# Mutating a helical minibinder against Cas2

The target was Cas2 from Fusobacterium, a CRISPR-associated endoribonuclease. The binding site was a largely hydrophobic surface of beta strands, bordered by loops and some polar side chains.

Target sequence: MKIIVTYDIIKNKIRGEIADILFFYGLLRVQNSVFFGDIKKRKIKNLVKRIKSIELEEEDSIYIFKVCEKDFKNINFFGKSINLYYIEEDFIFI

Starting binder, 77 residues: SEEERQAELEVYRSFLGALYPALDYVRERRAELDEKAIGNYGSPEYIRKKRAIDRLLAHLERHERTAIQQVRRLEAQ

The predicted pose of the binder on its target:
Amino acid sequence: MKIIVTYDIIKNKIRGEIADILFFYGLLRVQNSVFFGDIKKRKIKNLVKRIKSIELEEEDSIYIFKVCEKDFKNINFFGKSINLYYIEEDFIFI
Amino acid sequence: SEEERQAELEVYRSFLGALYPALDYVRERRAELDEKAIGNYGSPEYIRKKRAIDRLLAHLERHERTAIQQVRRLEAQ
Repeated sequence: MKIIVTYDIIKNKIRGEIADILFFYGLLRVQNSVFFGDIKKRKIKNLVKRIKSIELEEEDSIYIFKVCEKDFKNINFFGKSINLYYIEEDFIFI
Repeated sequence: SEEERQAELEVYRSFLGALYPALDYVRERRAELDEKAIGNYGSPEYIRKKRAIDRLLAHLERHERTAIQQVRRLEAQ
């Protein structure tokens, strides 16, 4: 399964911790704040759990897009901004 | 090397191929938000959702532009 993980994180330390997690799961850094690659479906839950263990700032956002060739339906967004929780249920911001 | 260039080019092309469906999905959700909110564009709920989706779109479109620039750079050698 291919995923795109992209983020908007203010503090360099937190940004580095997120990048380290994404490298650990075997994703390629395609741009400064963008990781992309293949991941086993069962490992996505663990990736999400690891990201949630990091204390994000209110303005921080992490977006995970699950990409199927024809059916791109499940998008996970992670951010701590309270304003982001009002987006439709298909969006999860941590 | 030419092999390294082609490998990098494949990464960016594959990324763009995944990004376009993501952009389409978010754009569809953005249009749906306006359609569902007709007559209520002043509501705090609509304003928050609009702001969040628009920020996400700007973020994705910025990365799209950067990836396109990288493909062009690599194609031009």

All structures and effects on binding described here were computed, so they are plausible estimates rather than measurements.

Two binder helices covered the site. Helix 1 set F15 among target I4, V30, V34 and F36, while helix 2 ran past target D8, Y63, F65 and Q31. Each mutant was made from and compared with the parent sequence, meaning the best design up to that point. Residues belong to the binder unless marked as the target's.

## S to E at position 14 and H to R at position 59

The thing to know about this pair is that it greatly weakened the predicted interaction. S14 had rested against target F36, and H59 had touched target Y63 and hydrogen-bonded to target T6. The mutant could not be placed reliably. Longer, charged side chains may have suited these uncharged neighbors poorly, but neither mutation could be blamed alone.

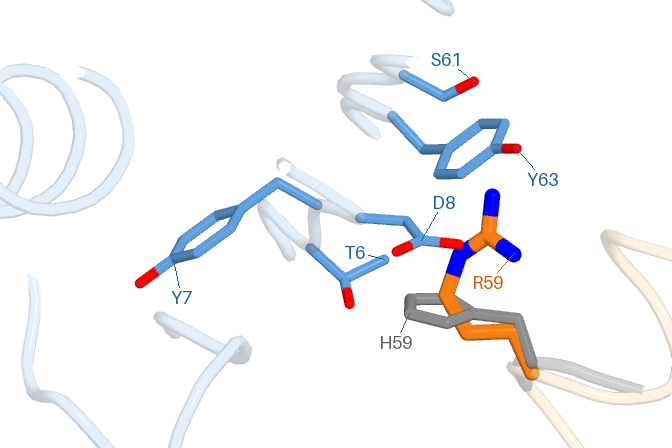
H to R at position 59, overlaid on the parent pose, with the old side chain gray, the new one orange, and target residues including T6, D8 and Y63 blue. Here and below, any dashes link polar atoms that lie close in one sampled model; the text follows the consensus of the predictions, so the two can differ.

## Y to K at position 25

Predicted binding by this mutant resembled that of the parent sequence, which was kept. Y25 had touched target F72, I75, D90 and F91, whereas lysine found no lasting partner. A new salt bridge between R29 and target D90 may have offset the loss of the ring.

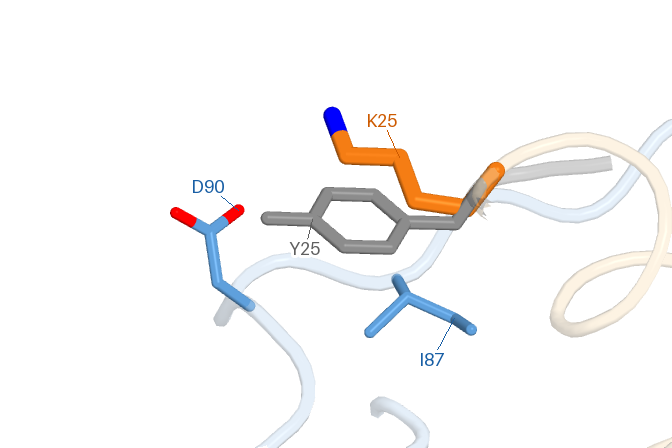
Y to K at position 25 near target I87 and D90, with the parent overlaid on the new pose.

## S to F at position 14 and L to F at position 60

The modelled effect on target engagement was a large reduction. S14 and L60 had lain against target F36 and F65, respectively, and with two phenylalanines no dependable binding mode emerged. Aromatic rings can pair well, but one or both may have lacked room here.

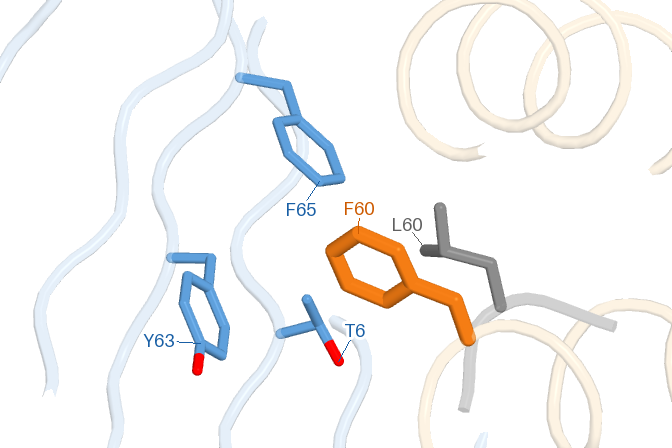
L to F at position 60, with target T6, Y63 and F65.

## R to K at position 29 and H to R at position 59

When these mutations were introduced, the predicted complex was far weaker. R29 had leaned on target F91 and H59 on target T6 and Y63, but the mutant's placement was uncertain. Arginine at position 59 had now appeared in two poor mutants, which made it a suspect, although it was never tested alone.

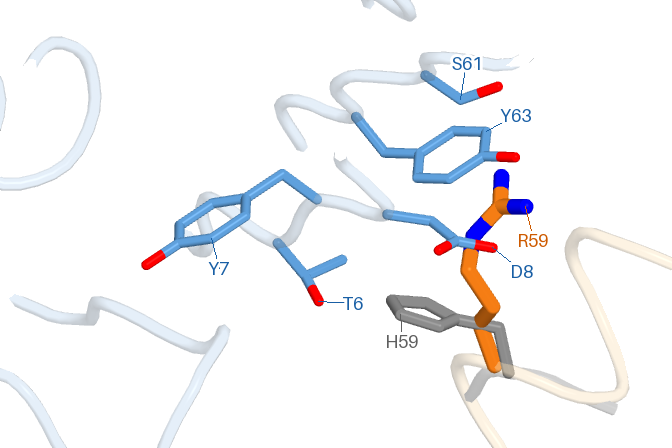
H to R at position 59, overlaid on the parent pose beside target T6, D8 and Y63.

## R to L at position 29 and L to A at position 56

This pair left the binder's expected hold on the target much looser. L56 had met target Y63, F77 and F91, the last of which R29 also touched. With no trustworthy arrangement for the mutant, the contacts could not show which change mattered.

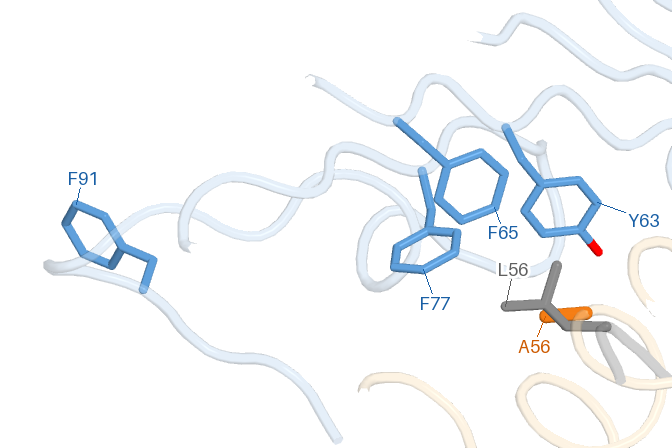
L to A at position 56, with target Y63, F65, F77 and F91.

## H to A at position 63

The binder with this mutation was a far stronger predicted hit and became the parent sequence. H63 had hydrogen-bonded to target Q31 and touched target V34. Alanine stayed in contact with both but gave up the hydrogen bonding.

The binder shifted, so that T66 hydrogen-bonded to target Q31 and Y25 reached target F77. Meanwhile, R29 left target F91, and the hydrogen bonds from R55 to the target E59 backbone and from H59 to target T6 disappeared. The smaller side chain plausibly allowed a better overall fit, worth more than the bonds it cost.

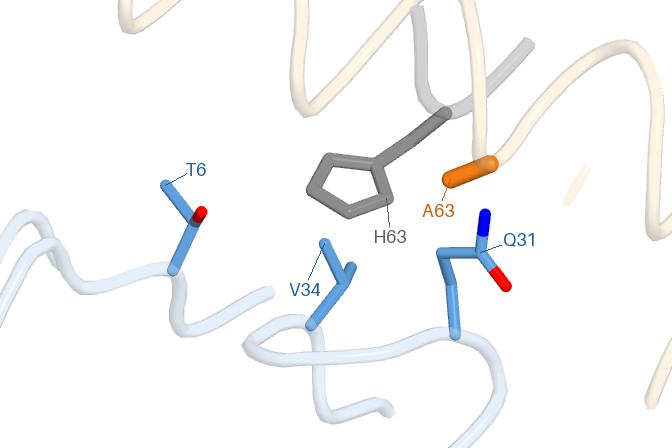
H to A at position 63, with target T6, Q31 and V34.

## F to Q at position 15

The main point about this mutation is that it sharply weakened the computed interaction. F15 had nestled among target I4, V30, V34 and F36, and the glutamine mutant had no reliable placement. A polar amide was probably a poor substitute for a broad ring on this hydrophobic patch.

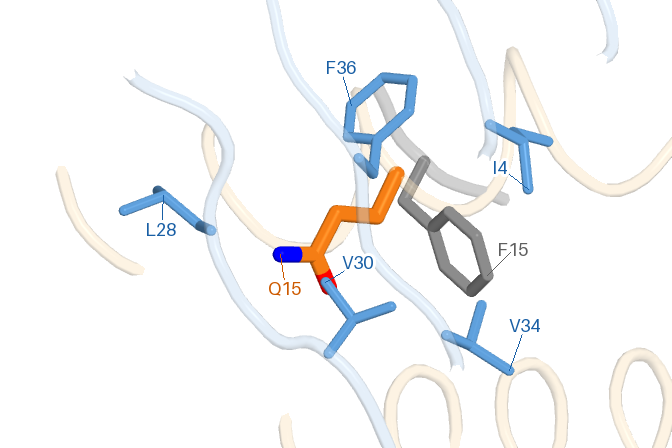
F to Q at position 15, overlaid on the parent pose among target I4, V30, V34 and F36.

## F to L at position 15 and A to Q at position 22

Predicted binding by this mutant trailed far behind that of the parent sequence. F15 had filled the patch around target V30 and F36, and A22 had faced target F65. The new contacts could not be established. Leucine may have covered too little surface, glutamine may have been too long or polar, or both.

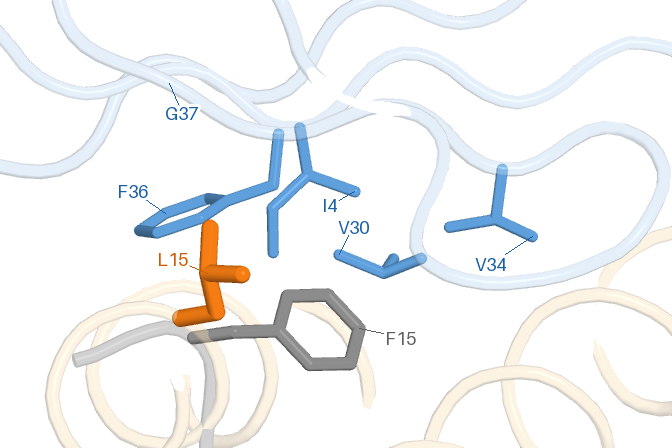
F to L at position 15, overlaid on the parent pose among target I4, V30, V34 and F36.

## A to R at position 22

The effect on computed target engagement was a steep drop. Alanine's methyl group had sat against target F65, whereas the arginine mutant settled into no convincing position. A long, charged side chain was presumably hard to accommodate against that nonpolar ring.

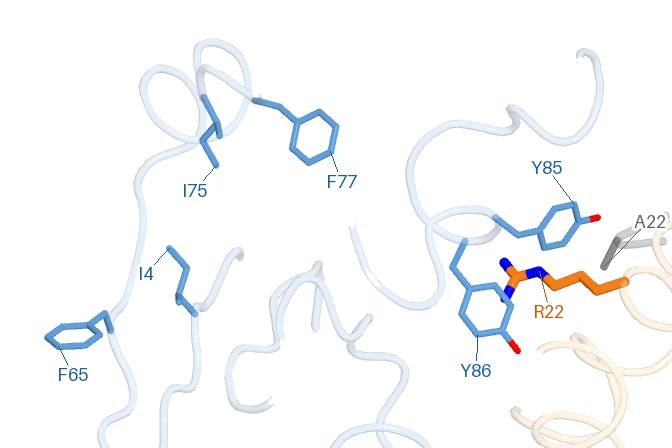
A to R at position 22, with target I4, F65, I75 and F77.

## L to P at position 56

When proline was introduced, the modelled complex was about as tight as before, and the parent sequence stayed. L56 had touched target Y63 and F65, and proline kept only the former. Proline usually strains a helix, but a new hydrogen bond from the A52 backbone to target Y63 may have compensated.

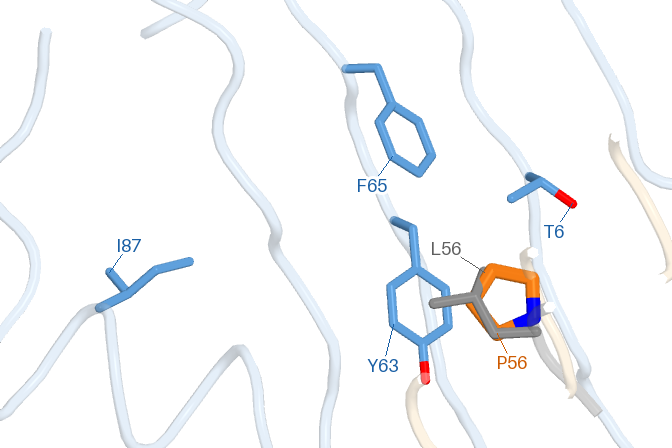
L to P at position 56, with target T6, Y63, F65 and I87.

## Y to L at position 25

This mutation left the predicted hold much as it was and was not carried forward. Y25 had contacted target I75 and F77. Leucine retained target I75, while R29 picked up target Y86. As with lysine earlier, the aromatic ring appeared dispensable.

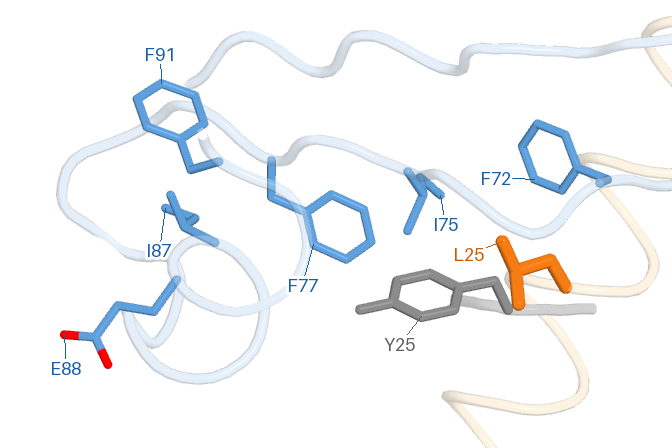
Y to L at position 25, with target F72, I75, F77 and F91.

## R to A at position 29

The binder with alanine here was a comparable predicted hit, so the parent sequence stood. R29 had only grazed target I87, and alanine made no persistent contact. The binder shifted and L60 met target T6. The arginine had apparently contributed little.

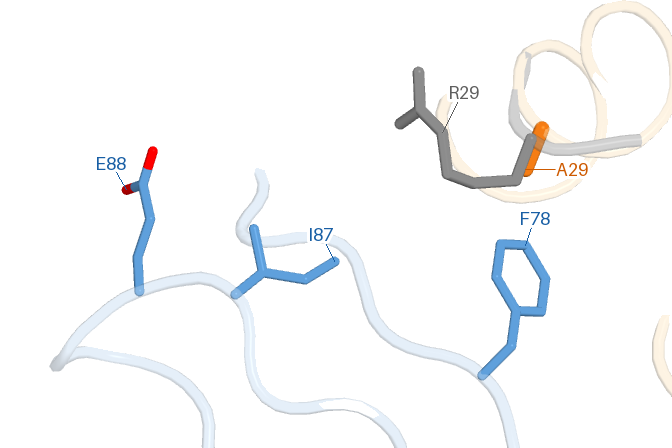
R to A at position 29, with target F78, I87 and E88.

## E to A at position 10 and A to V at position 22

The thing to know about this pair is that it strengthened the predicted interaction, and both mutations entered the parent sequence. Position 10 had no stable target contact before or after. V22 met target F65 as alanine had, while Y25 lost target F77.

Valine may have filled the space more fully without the length or polarity of glutamine and arginine. However, alanine at position 10 could have stabilized the helix, and neither mutation was tested alone.

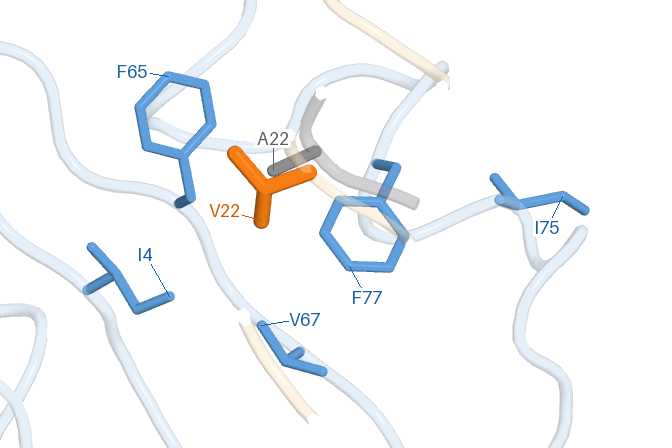
A to V at position 22, with target I4, F65, V67 and I75.

## V to F at position 11

Predicted binding by this mutant surpassed that of the parent sequence, which it replaced. V11 had reached only target L28, whereas phenylalanine spread across target L28, V30 and F36. The binder shifted, and Y12 no longer lay against target V30. The larger ring probably helped by covering more of the hydrophobic surface beside F15.

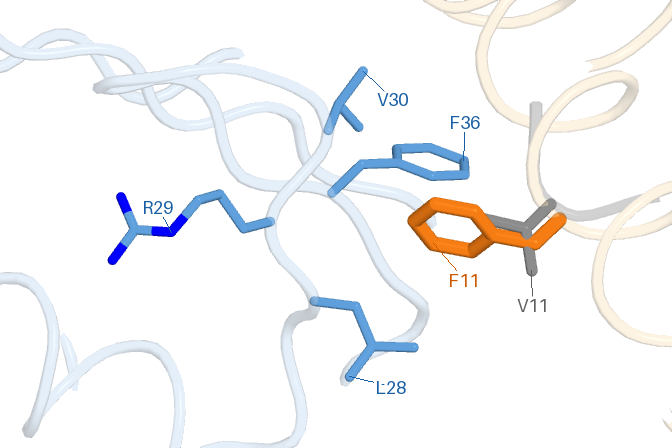
V to F at position 11, with target L28, R29, V30 and F36.

## R to W at position 29 and K to S at position 49

Modelled target engagement was comparable to that of the parent sequence, which was retained. R29 had just brushed target Y86, while tryptophan lay against target Y63, F77 and Y86. However, serine lost K49's contact with target Y86, and Y25 left target F91. The gains and losses may have cancelled out.

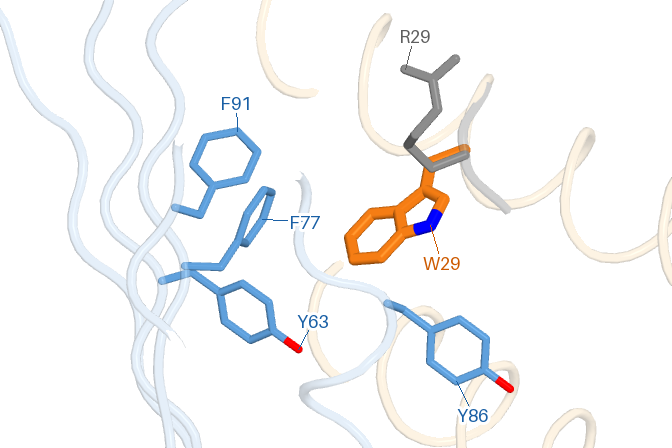
R to W at position 29, with target Y63, F77, Y86 and F91.

## E to Q at position 8 and Y to F at position 25

When these mutations were introduced, predicted affinity was essentially no different, and neither was kept. Position 8 had no regular partner in either form. Y25 had touched target I75 and F91, whereas phenylalanine met target I87, again suggesting an adaptable part of the interface.

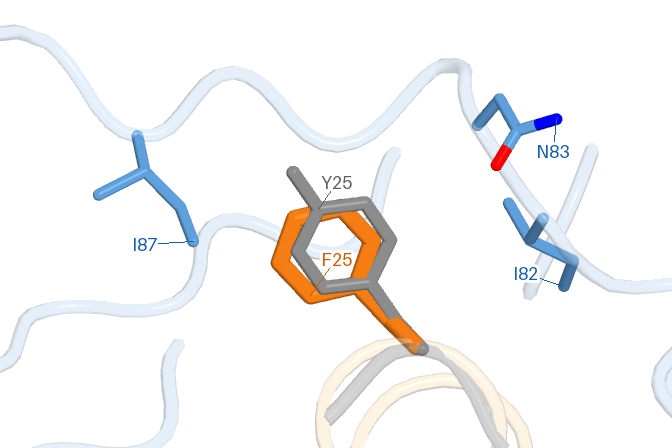
Y to F at position 25 near target I82, N83 and I87, with the parent overlaid on the new pose.

## Y to K at position 25 and R to Q at position 29

This pair left the expected hold about where it was, and the parent sequence remained. Lysine only skimmed target I75 and lost tyrosine's contact with target F91. Position 29 traded a faint touch on target Y86 for contacts with target F91 and F93, and I53 also reached target F93. These contacts may have made up for the missing ring.

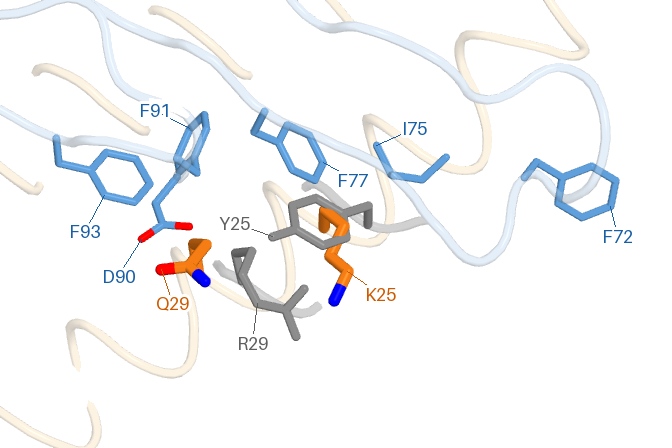
Y to K at position 25 and R to Q at position 29, with target I75, F91 and F93.

## F to M at position 11 and F to A at position 15

The binder with these mutations was a far weaker predicted hit than the parent sequence. M11 kept target L28 but lost target V30 and F36, while A15 kept target F36 but lost target I4, V30 and V34. The binder shifted, bringing Y12 to target L28 and both A18 and V22 to target I4. These contacts apparently could not replace the two rings, whose separate shares of the loss remained unknown.

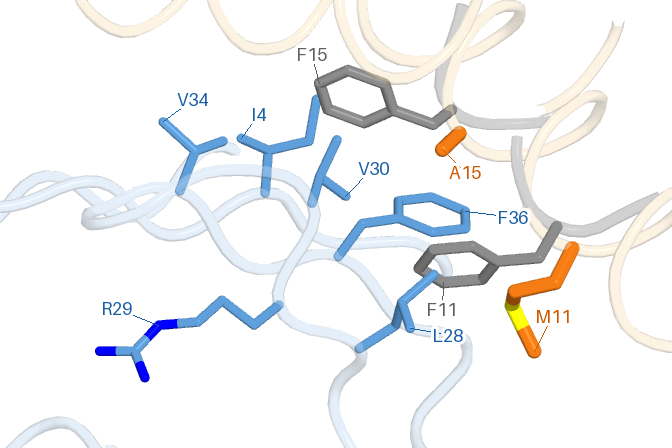
F to M at position 11 and F to A at position 15, with target I4, L28, V30, V34 and F36.

## E to D at position 32

The point to note about this mutation is that it left the predicted interaction roughly unchanged, and it was not adopted. Neither acidic side chain held a steady contact with the target. The binder shifted, for reasons the contacts did not explain.

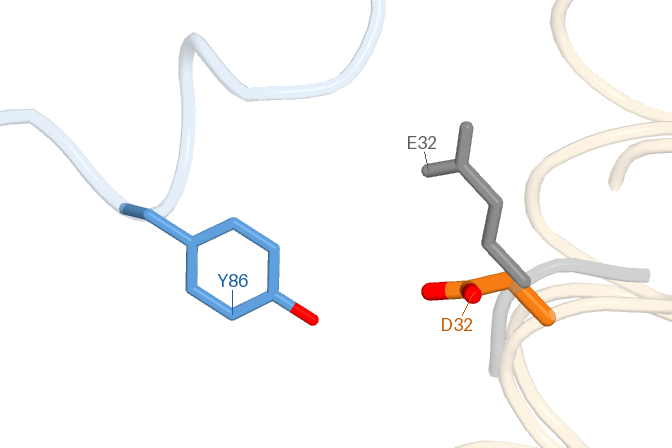
E to D at position 32, with target Y86.

## The resulting design

The best design combined H to A at position 63, E to A at position 10, A to V at position 22 and V to F at position 11. It was predicted to bind far better than the start, and its interface was modelled with confidence.

Final sequence: SEEERQAELAFYRSFLGALYPVLDYVRERRAELDEKAIGNYGSPEYIRKKRAIDRLLAHLERAERTAIQQVRRLEAQ

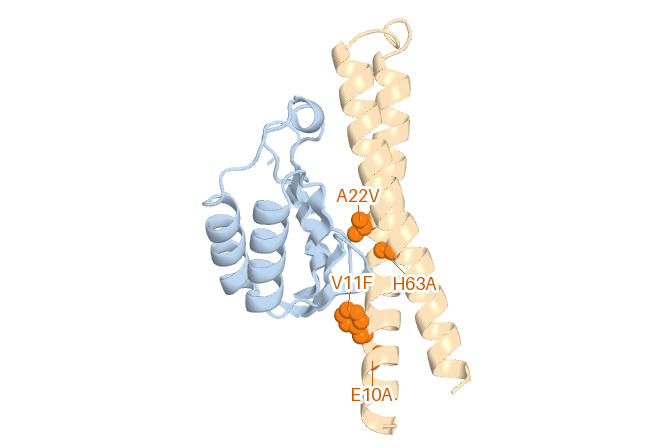
The final complex, with the target pale blue, the binder pale orange and side chains that differ from the start as orange spheres.

## What Cas2 wanted from a binder

On helix 1, the predictions favored aromatic rings at positions 11 and 15, covering target I4, L28, V30, V34 and F36, and a compact nonpolar residue such as valine at position 22, against target F65. On helix 2, they favored a small side chain at position 63, beside target V34. The best design also had L56 against target Y63 and F65, a salt bridge from R55 to target D8 and a hydrogen bond from T66 to target Q31, although R55 and T66 were never mutated.

Positions 25 and 29 accepted varied chemistry without predicted gain, and conservative changes at positions 8 and 32 made little difference. The predictions argued against replacing the ring at position 15 or putting a long, charged residue at position 22. With less certainty, because these mutations came in pairs, they also disfavored glutamate or phenylalanine at position 14, glutamine at 22, alanine at 56, arginine at 59 and phenylalanine at 60.